The target is the bacterial immunogenic protein MPT70.

Target sequence: MDNTLRGTGPFTLFAPIDKAFERLPQETKDTLWANKSKLKQVLSYHVVKGKLTADDLKDGQQIQTLEGHKFTVRRDGGTIYIDKAVLKVSNIPCSNGELHVLEDVIMPPLAK

Starting nanobody, numbered sequentially along the chain: EVQLVESGGGLVRAGGSLRLSCAASLRTFDFIIITMGWFRQDPGKEREFVAAIMWRSSYTSYPDSVKGRFTISKDNARNAVYLQMNNLKPEDTAVYYCAVLALSAEHDRIEDYWGQGTQVTVSS

Backbone model:
């Protein structure tokens, strides 16, 4: 058992494009940036511990995020979806793991 | 640990301009910067969001109260952000705090870090 890997990364980040943020309703954007706790929650939903390449993302898979809830991977017609967001660019090198680009912001299930 | 160093505050007349700077000092393997930004606070009130920039994509966000007057920019190589404040109004008077949201590898979570603040005073 290799316990040294649990606390040092790597991480996989699912980063929305600029237009994904722009498309959010204005009220949502205002609330998100004014509320650091909510912002951290939403951003944490875009982060997974470990290195996940596009090939590692299997159809129907549910993957635990740093936020705590899982998102669902779907593969349809050669397109990968993270929840409802299209994975636009995959497997971008990152110093601390793997980076993928999403078409939309993904939101954690109802706030707890 | 992330340490933030702010500068650029001061006294200016209404209609004037100021440029704030903030640099983050962090150990590369311990943290990934997700976003940096500026908040401001009047005594006895909660901090108010002023500007943010997403670290990878450069997406910027501002509340209506400063949109068109303030511009945030960044220098990824220096882990720094800047706030250009134009057409300043007396209501912009506040302590301005630099903030960073960074992914902590030690704690496996996104954490917020804050500077000590810099005073901006806009006289009529």
């Amino acid at each position: 058992m290799d316990n040294t890997l649990r606390g040092t990364g790597p991480f996989t980040l699912f980063a929305p494009i600029d237009k994904a943020f722009e498309r959010l309703p204005q009220e949502t954007k205002d609330t998100l940036w004014a509320n650091k706790s909510k912002l951290k929650q939403v951003l944490s939903y875009h982060v997974v511990k470990g290195k996940l390449t596009a090939d590692d993302l299997k159809d129907g898979q549910q993957i635990q995020t740093l936020e705590g809830h899982k998102f669902t991977v779907r593969r349809d017609g050669g397109t990968i979806y993270i929840d409802k967001a299209v994975l636009k660019v995959s497997n971008i090198p990152c110093s601390n793991g793997e980076l993928h680009v999403l078409e939309d912001v993904i939101m954690p299930p109802l706030a707890k | 640990e992330v340490q933030l160093v702010e500068s650029g505050g001061g006294l200016v007349r209404a209609g004037g301009s100021l440029r704030l700077s903030c640099a983050a000092s962090l150990r590369t393997f311990d943290f990934i910067i997700i976003t940096m930004g500026w908040f401001r606070q009047d005594p006895g009130k909660e901090r108010e969001f002023v500007a943010a920039i997403m670290w990878r994509s450069s997406y910027t966000s501002y509340p209506d109260s400063v949109k068109g007057r303030f511009t945030i920019s960044k220098d990824n190589a220096r882990n720094a952000v800047y706030l250009q404040m134009n057409n300043l109004k007396p209501e912009d008077t506040a302590v301005y705090y630099c903030a960073v949201l960074a992914l902590s590898a030690e704690h496996d979570r996104i954490e917020d870090y804050w500077g000590q603040g810099t005073q901006v005073t806009v006289s009529s």

All structures and binding effects here come from computation, not measurement.

## Variant 1

Problem: With the starting nanobody as the reference, what does S57P+I110L do in CDR2 and CDR3?

Solution: The predicted effect is negative. Proline touches target P16 and I17 but lacks serine's hydrogen bond to target D18, and binder Y59 loses its backbone bond to D18. L110 meets target K40, L43 and S44 just as isoleucine does, so the visible damage is in CDR2, though either change could contribute.

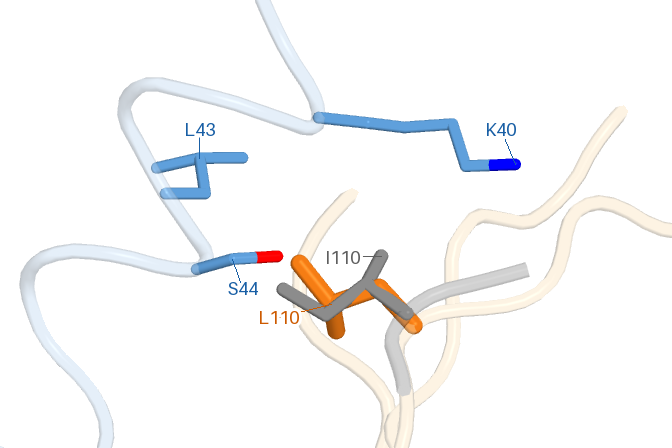
I110L beside target K40, L43 and S44, with the old side chain gray, the new orange and target residues blue. Here and below, any dashes link polar atoms that lie close in one sampled model; a bond that most other predictions lack is treated as absent in the text.

## Variant 2

Problem: How does I110L fare alone?

Solution: It ranks far lower, with no reliable placement on the target. Moving a side-chain branch might disturb packing against the target helix at K40, L43 and S44, but leucine fits there in variant 1, so the contacts leave this drop unexplained.

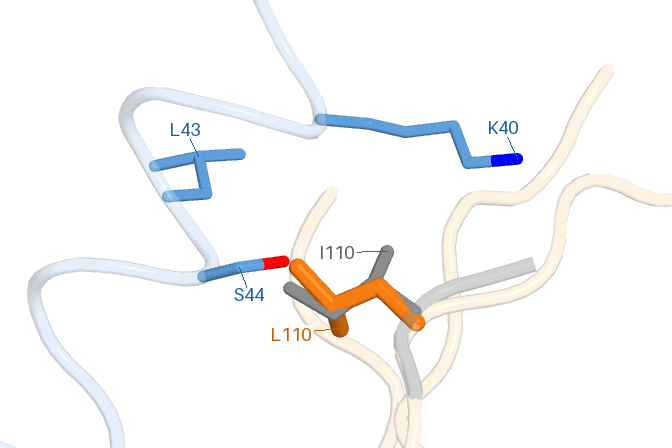
I110L with target K40, L43 and S44.

## Variant 3

Problem: What follows from F31R+M54Y+D108S, which spans all three CDRs?

Solution: This is expected to be a much weaker binder, and its position is uncertain. In the reference, F31 only grazes target N96, M54 lies against target F21 and W33, and D108 forms a salt bridge with target K49. Serine cannot supply that charge and tyrosine may crowd the aromatic rings, but neither is tested alone.

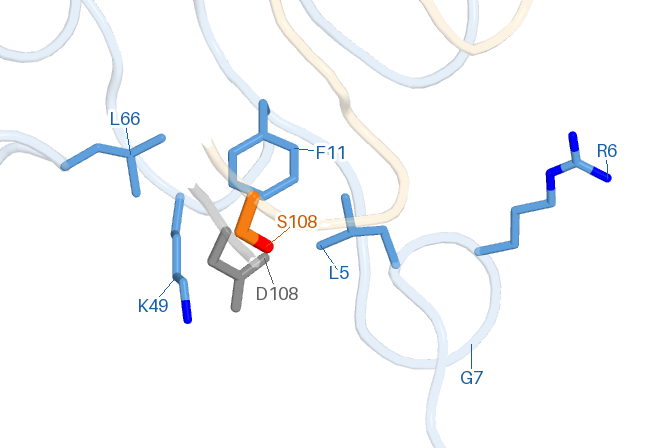
D108S with nearby target residues, including F11, K49 and L66.

## Variant 4

Problem: How does A105R+D108E+I110L in CDR3 compare with the reference?

Solution: It is predicted to diminish binding. Alanine's packing on target T8 gives way to glancing arginine contacts nearby. E108 keeps the salt bridge to target K49 and adds T8 and F11, while L110 loses target K40. No single change can be blamed.

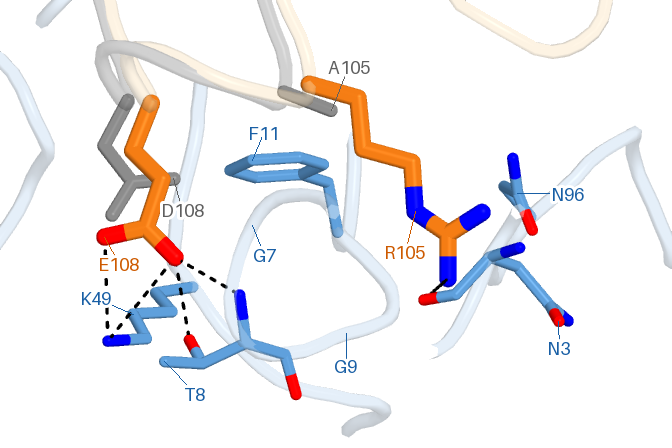
D108E and A105R near target T8, F11, K49 and N96.

## Variant 5

Problem: What does S57P do by itself?

Solution: The predicted effect is negative. Proline rests on target A15, P16 and I17, but the hydrogen bonds from binder S57 and Y59 to target D18 disappear. Proline has no hydrogen-bond donor and restricts the backbone, which may cost this version of the loop its hold.

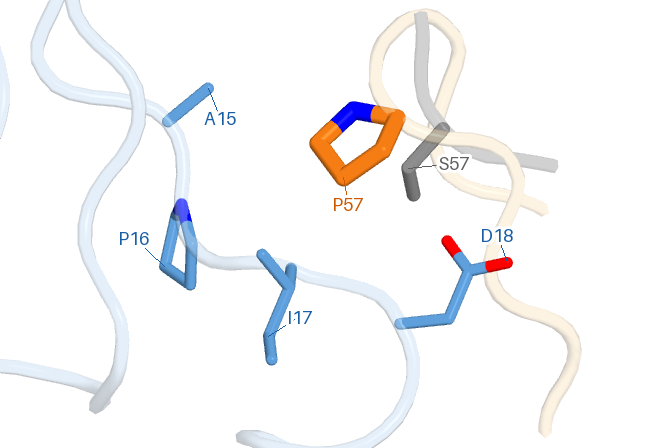
S57P beside target A15, P16, I17 and D18.

## Variant 6

Problem: What happens with Y59Q in CDR2?

Solution: The variant ranks lower. Tyrosine spreads across target D18, F21, E22 and W33, whereas glutamine touches only D18 and loses the backbone hydrogen bond. A slim polar chain probably cannot replace a ring against this partly aromatic surface.

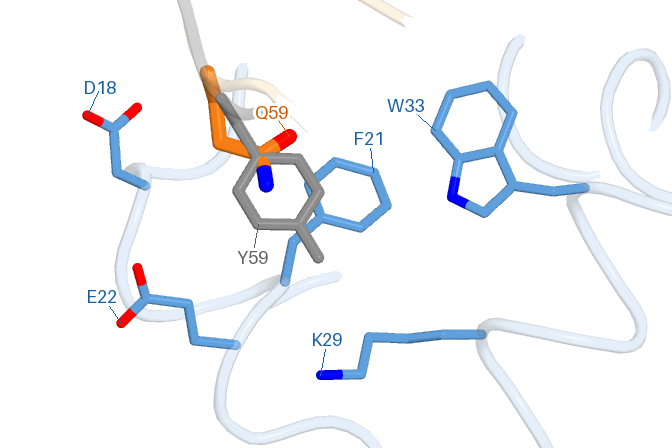
Y59Q with target D18, F21, E22, K29 and W33.

## Variant 7

Problem: Where does F29Y+Y59R+D108G rank?

Solution: Far lower, with no dependable model of the complex. Binder F29 only brushes target N96, but the other changes remove the ring lying on target F21 and W33 and the charge paired with target K49. Either loss could matter.

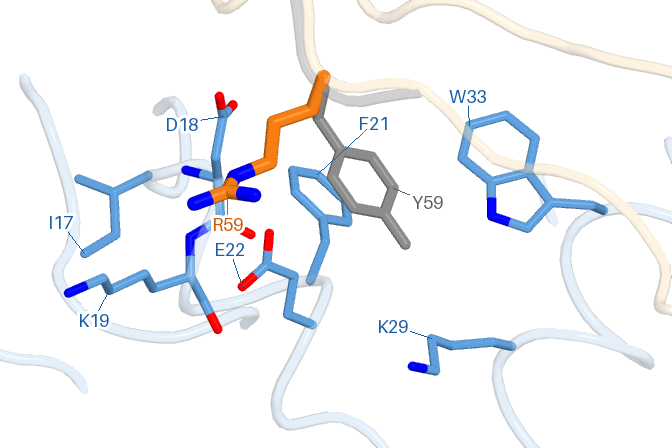
Y59R, laid onto the reference's pose, near target D18, F21, E22 and W33.

## Variant 8

Problem: What is the effect of T35D+A105R, in CDR1 and CDR3?

Solution: The pair is predicted to boost binding and becomes the reference. Threonine hardly reaches target W33 and L43, while aspartate forms a salt bridge with target K36, which binder D112 gives up. Where alanine simply touches target T8, R105 adds a backbone-to-backbone hydrogen bond and packs on target F11. Binder F39 and L101 also gain contact with K36, though binder S61 loses its hydrogen bond to W33. The new charge pairing is a plausible cause, but the changes are not separated.

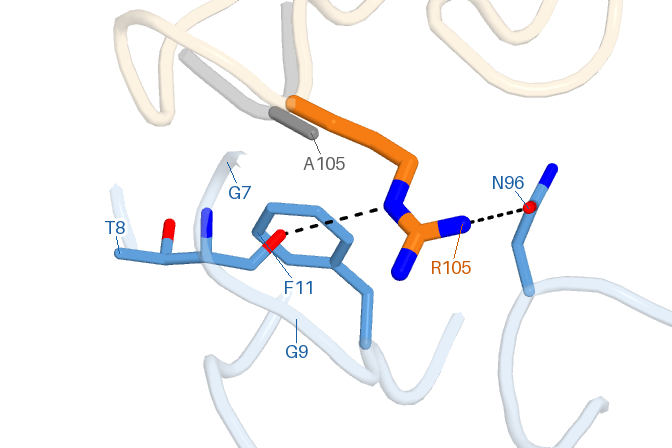
A105R with target G7, T8, G9, F11 and N96.

## Variant 9

Problem: How does the new reference respond to S61G in CDR2?

Solution: The change is predicted to be harmless, ranking about level, and is not kept. Glycine loses most of serine's contact with target W33, and binder Y59 loses its backbone bond to target D18. Neither seems essential here.

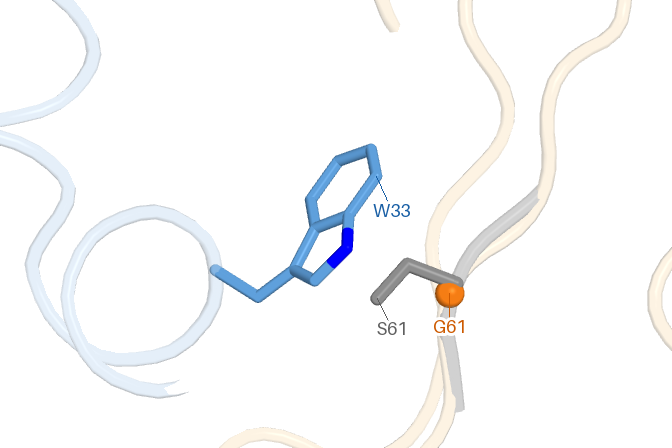
S61G beside target W33.

## Variant 10

Problem: What does L103F do in CDR3?

Solution: It is predicted to be very harmful, leaving the binding position unresolved. Leucine nestles against target F11. Phenylalanine is also hydrophobic, but its larger, rigid ring may not fit.

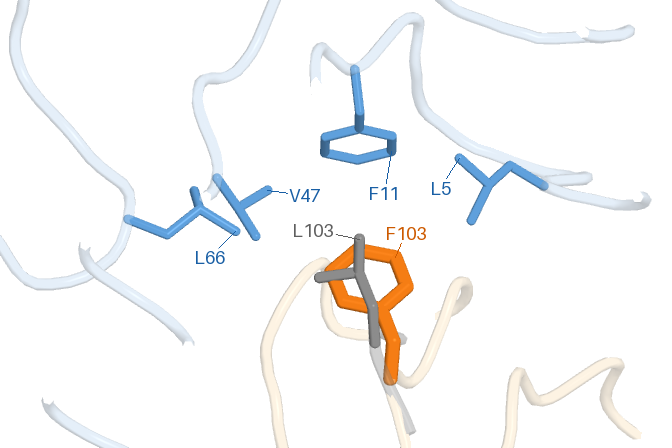
L103F among target L5, F11, V47 and L66.

## Variant 11

Problem: How does S57H+Y59W+S104N, in CDR2 and CDR3, fare?

Solution: A much weaker binder is expected, with no trustworthy pose. In the reference, S57 and Y59 hydrogen-bond to target D18, Y59 covers target F21, E22 and W33, and S104 skims target F11. All three replacements are larger, so crowding is possible, but its source is unknown.

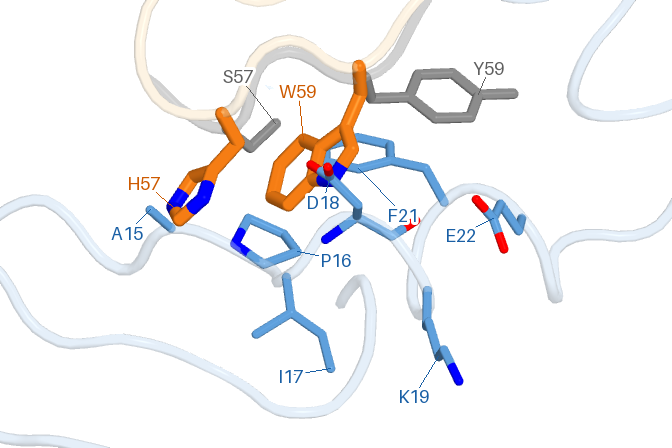
Y59W and S57H, laid onto the reference's pose, near target D18, F21 and E22.

## Variant 12

Problem: What comes of S58G in CDR2?

Solution: The predicted effect is positive, and this becomes the reference. Serine only grazes target D18, and glycine makes no lasting contact, so the benefit looks indirect. Binder M54 now reaches target L43, and binder S57 packs against D18, while the hydrogen bonds from S57 and Y59 to D18 vanish. Glycine's flexibility may let the loop settle into better packing.

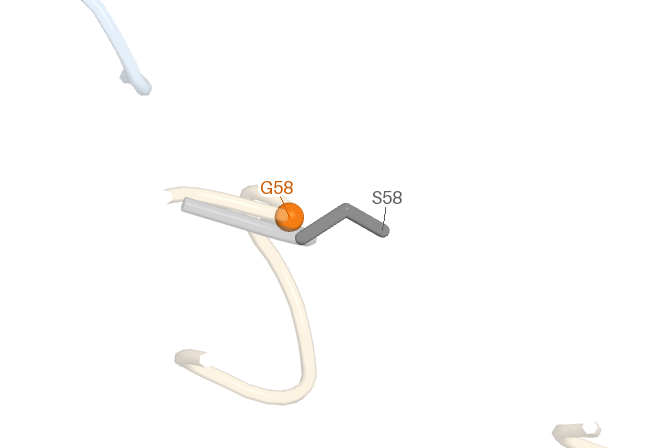
S58G, with no target residue close enough to draw.

## Variant 13

Problem: What does L103F do now that the reference carries S58G?

Solution: Again it ranks far lower and cannot be placed reliably. Leucine here contacts target F11 and V47, and the repeated result suggests a hydrophobic site too tight for the ring.

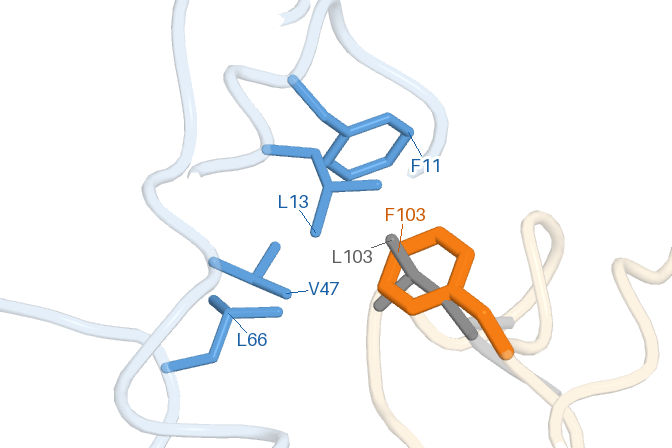
L103F among target F11, L13, V47 and L66.

## Variant 14

Problem: What is the effect of R105M in CDR3?

Solution: Predicted binding is about unchanged, and the reference stays. Arginine hydrogen-bonds to the backbone of target T8 and G9 and packs on T8, F11 and N96. Methionine retains only F11, and binder A52 loses contact with target W33. Arginine's charge and hydrogen bonds therefore appear dispensable.

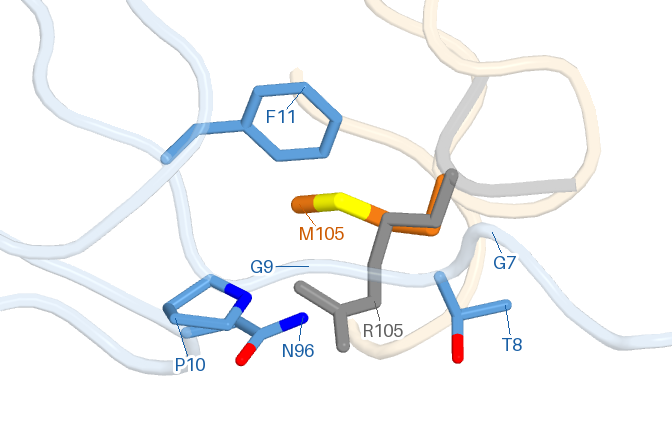
R105M with target T8, G9, F11 and N96.

## Variant 15

Problem: How does L101I+D108E+I110L in CDR3 compare?

Solution: It is expected to be a stronger binder and becomes the reference. I101 keeps leucine's contacts with target K36, L39 and K40 and adds L43. The longer E108 retains target F11 and the K49 salt bridge while reaching T8. L110 gives up target K40 and S44, keeping L43.

D108E and I110L also appear in the lower-ranked variant 4, so context evidently matters. Isoleucine at 101 may complement leucine at 110 around target L43, but no variant isolates this.

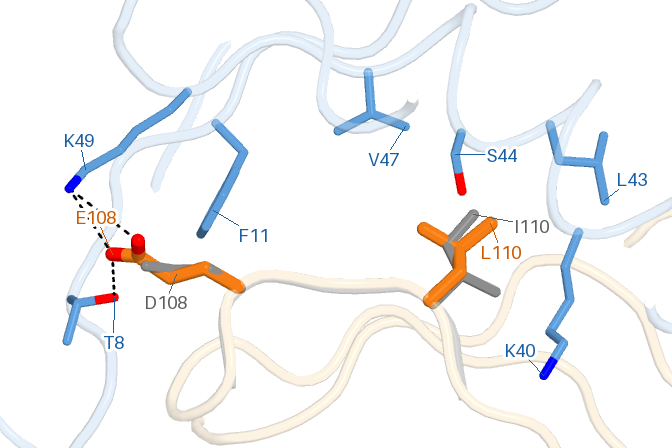
D108E and I110L near target T8, F11, K40, L43, S44 and K49.

## Variant 16

Problem: What does I34L+S57P do in CDR1 and CDR2?

Solution: The predicted effect is neutral, so neither change is kept. L34 adds target L13 to isoleucine's contact with L43, and P57 adds target I17 and F21 to serine's contact with D18. Proline may cost less now that S57 has no hydrogen bond to lose, or I34L may offset it.

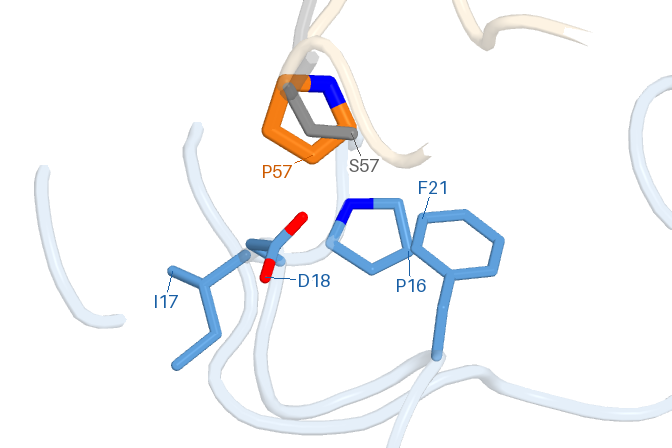
S57P beside target P16, I17, D18 and F21.

## The resulting design

Variant 15 is the best overall, carrying T35D+S58G+L101I+A105R+D108E+I110L. It ranks far higher than the start, and its interface is modelled with confidence.

Final sequence: EVQLVESGGGLVRAGGSLRLSCAASLRTFDFIIIDMGWFRQDPGKEREFVAAIMWRSGYTSYPDSVKGRFTISKDNARNAVYLQMNNLKPEDTAVYYCAVIALSREHERLEDYWGQGTQVTVSS

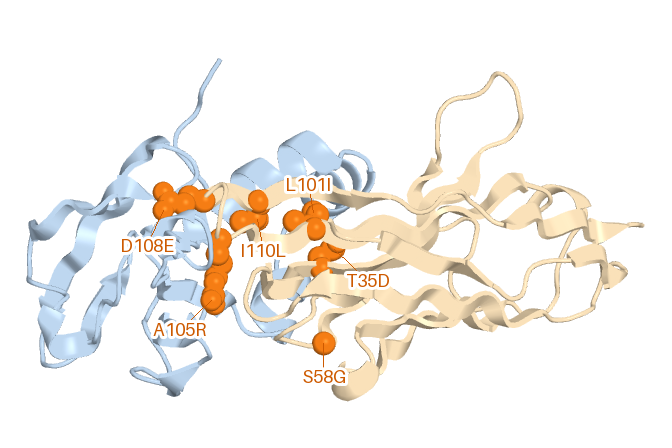
The final complex, with the target pale blue, the binder pale orange and side chains that differ from the start as orange spheres.

## What MPT70 wants from a binder

The predictions favor hydrophobic packing flanked by acidic side chains. Binder F49, M54 and Y59 cover target W33, with the latter two also on F21. Binder I34, M54, I101 and L110 gather around target L43, and L103 meets target F11. Binder D35, E108 and D112 pair with target K36, K49 and K40, respectively.

Keep tyrosine at binder position 59, leucine at 103 and an acid at 108, although that acid is only ever removed alongside other changes. Glycine is favored at 58, while 61 tolerates glycine and 105 tolerates methionine.

The predictions argue against phenylalanine at 103, glutamine at 59 and enlarging several CDR2 side chains at once. Avoid S57P while that serine hydrogen-bonds to target D18, and avoid I110L alone in the starting design: its predicted value depends on the changes around it.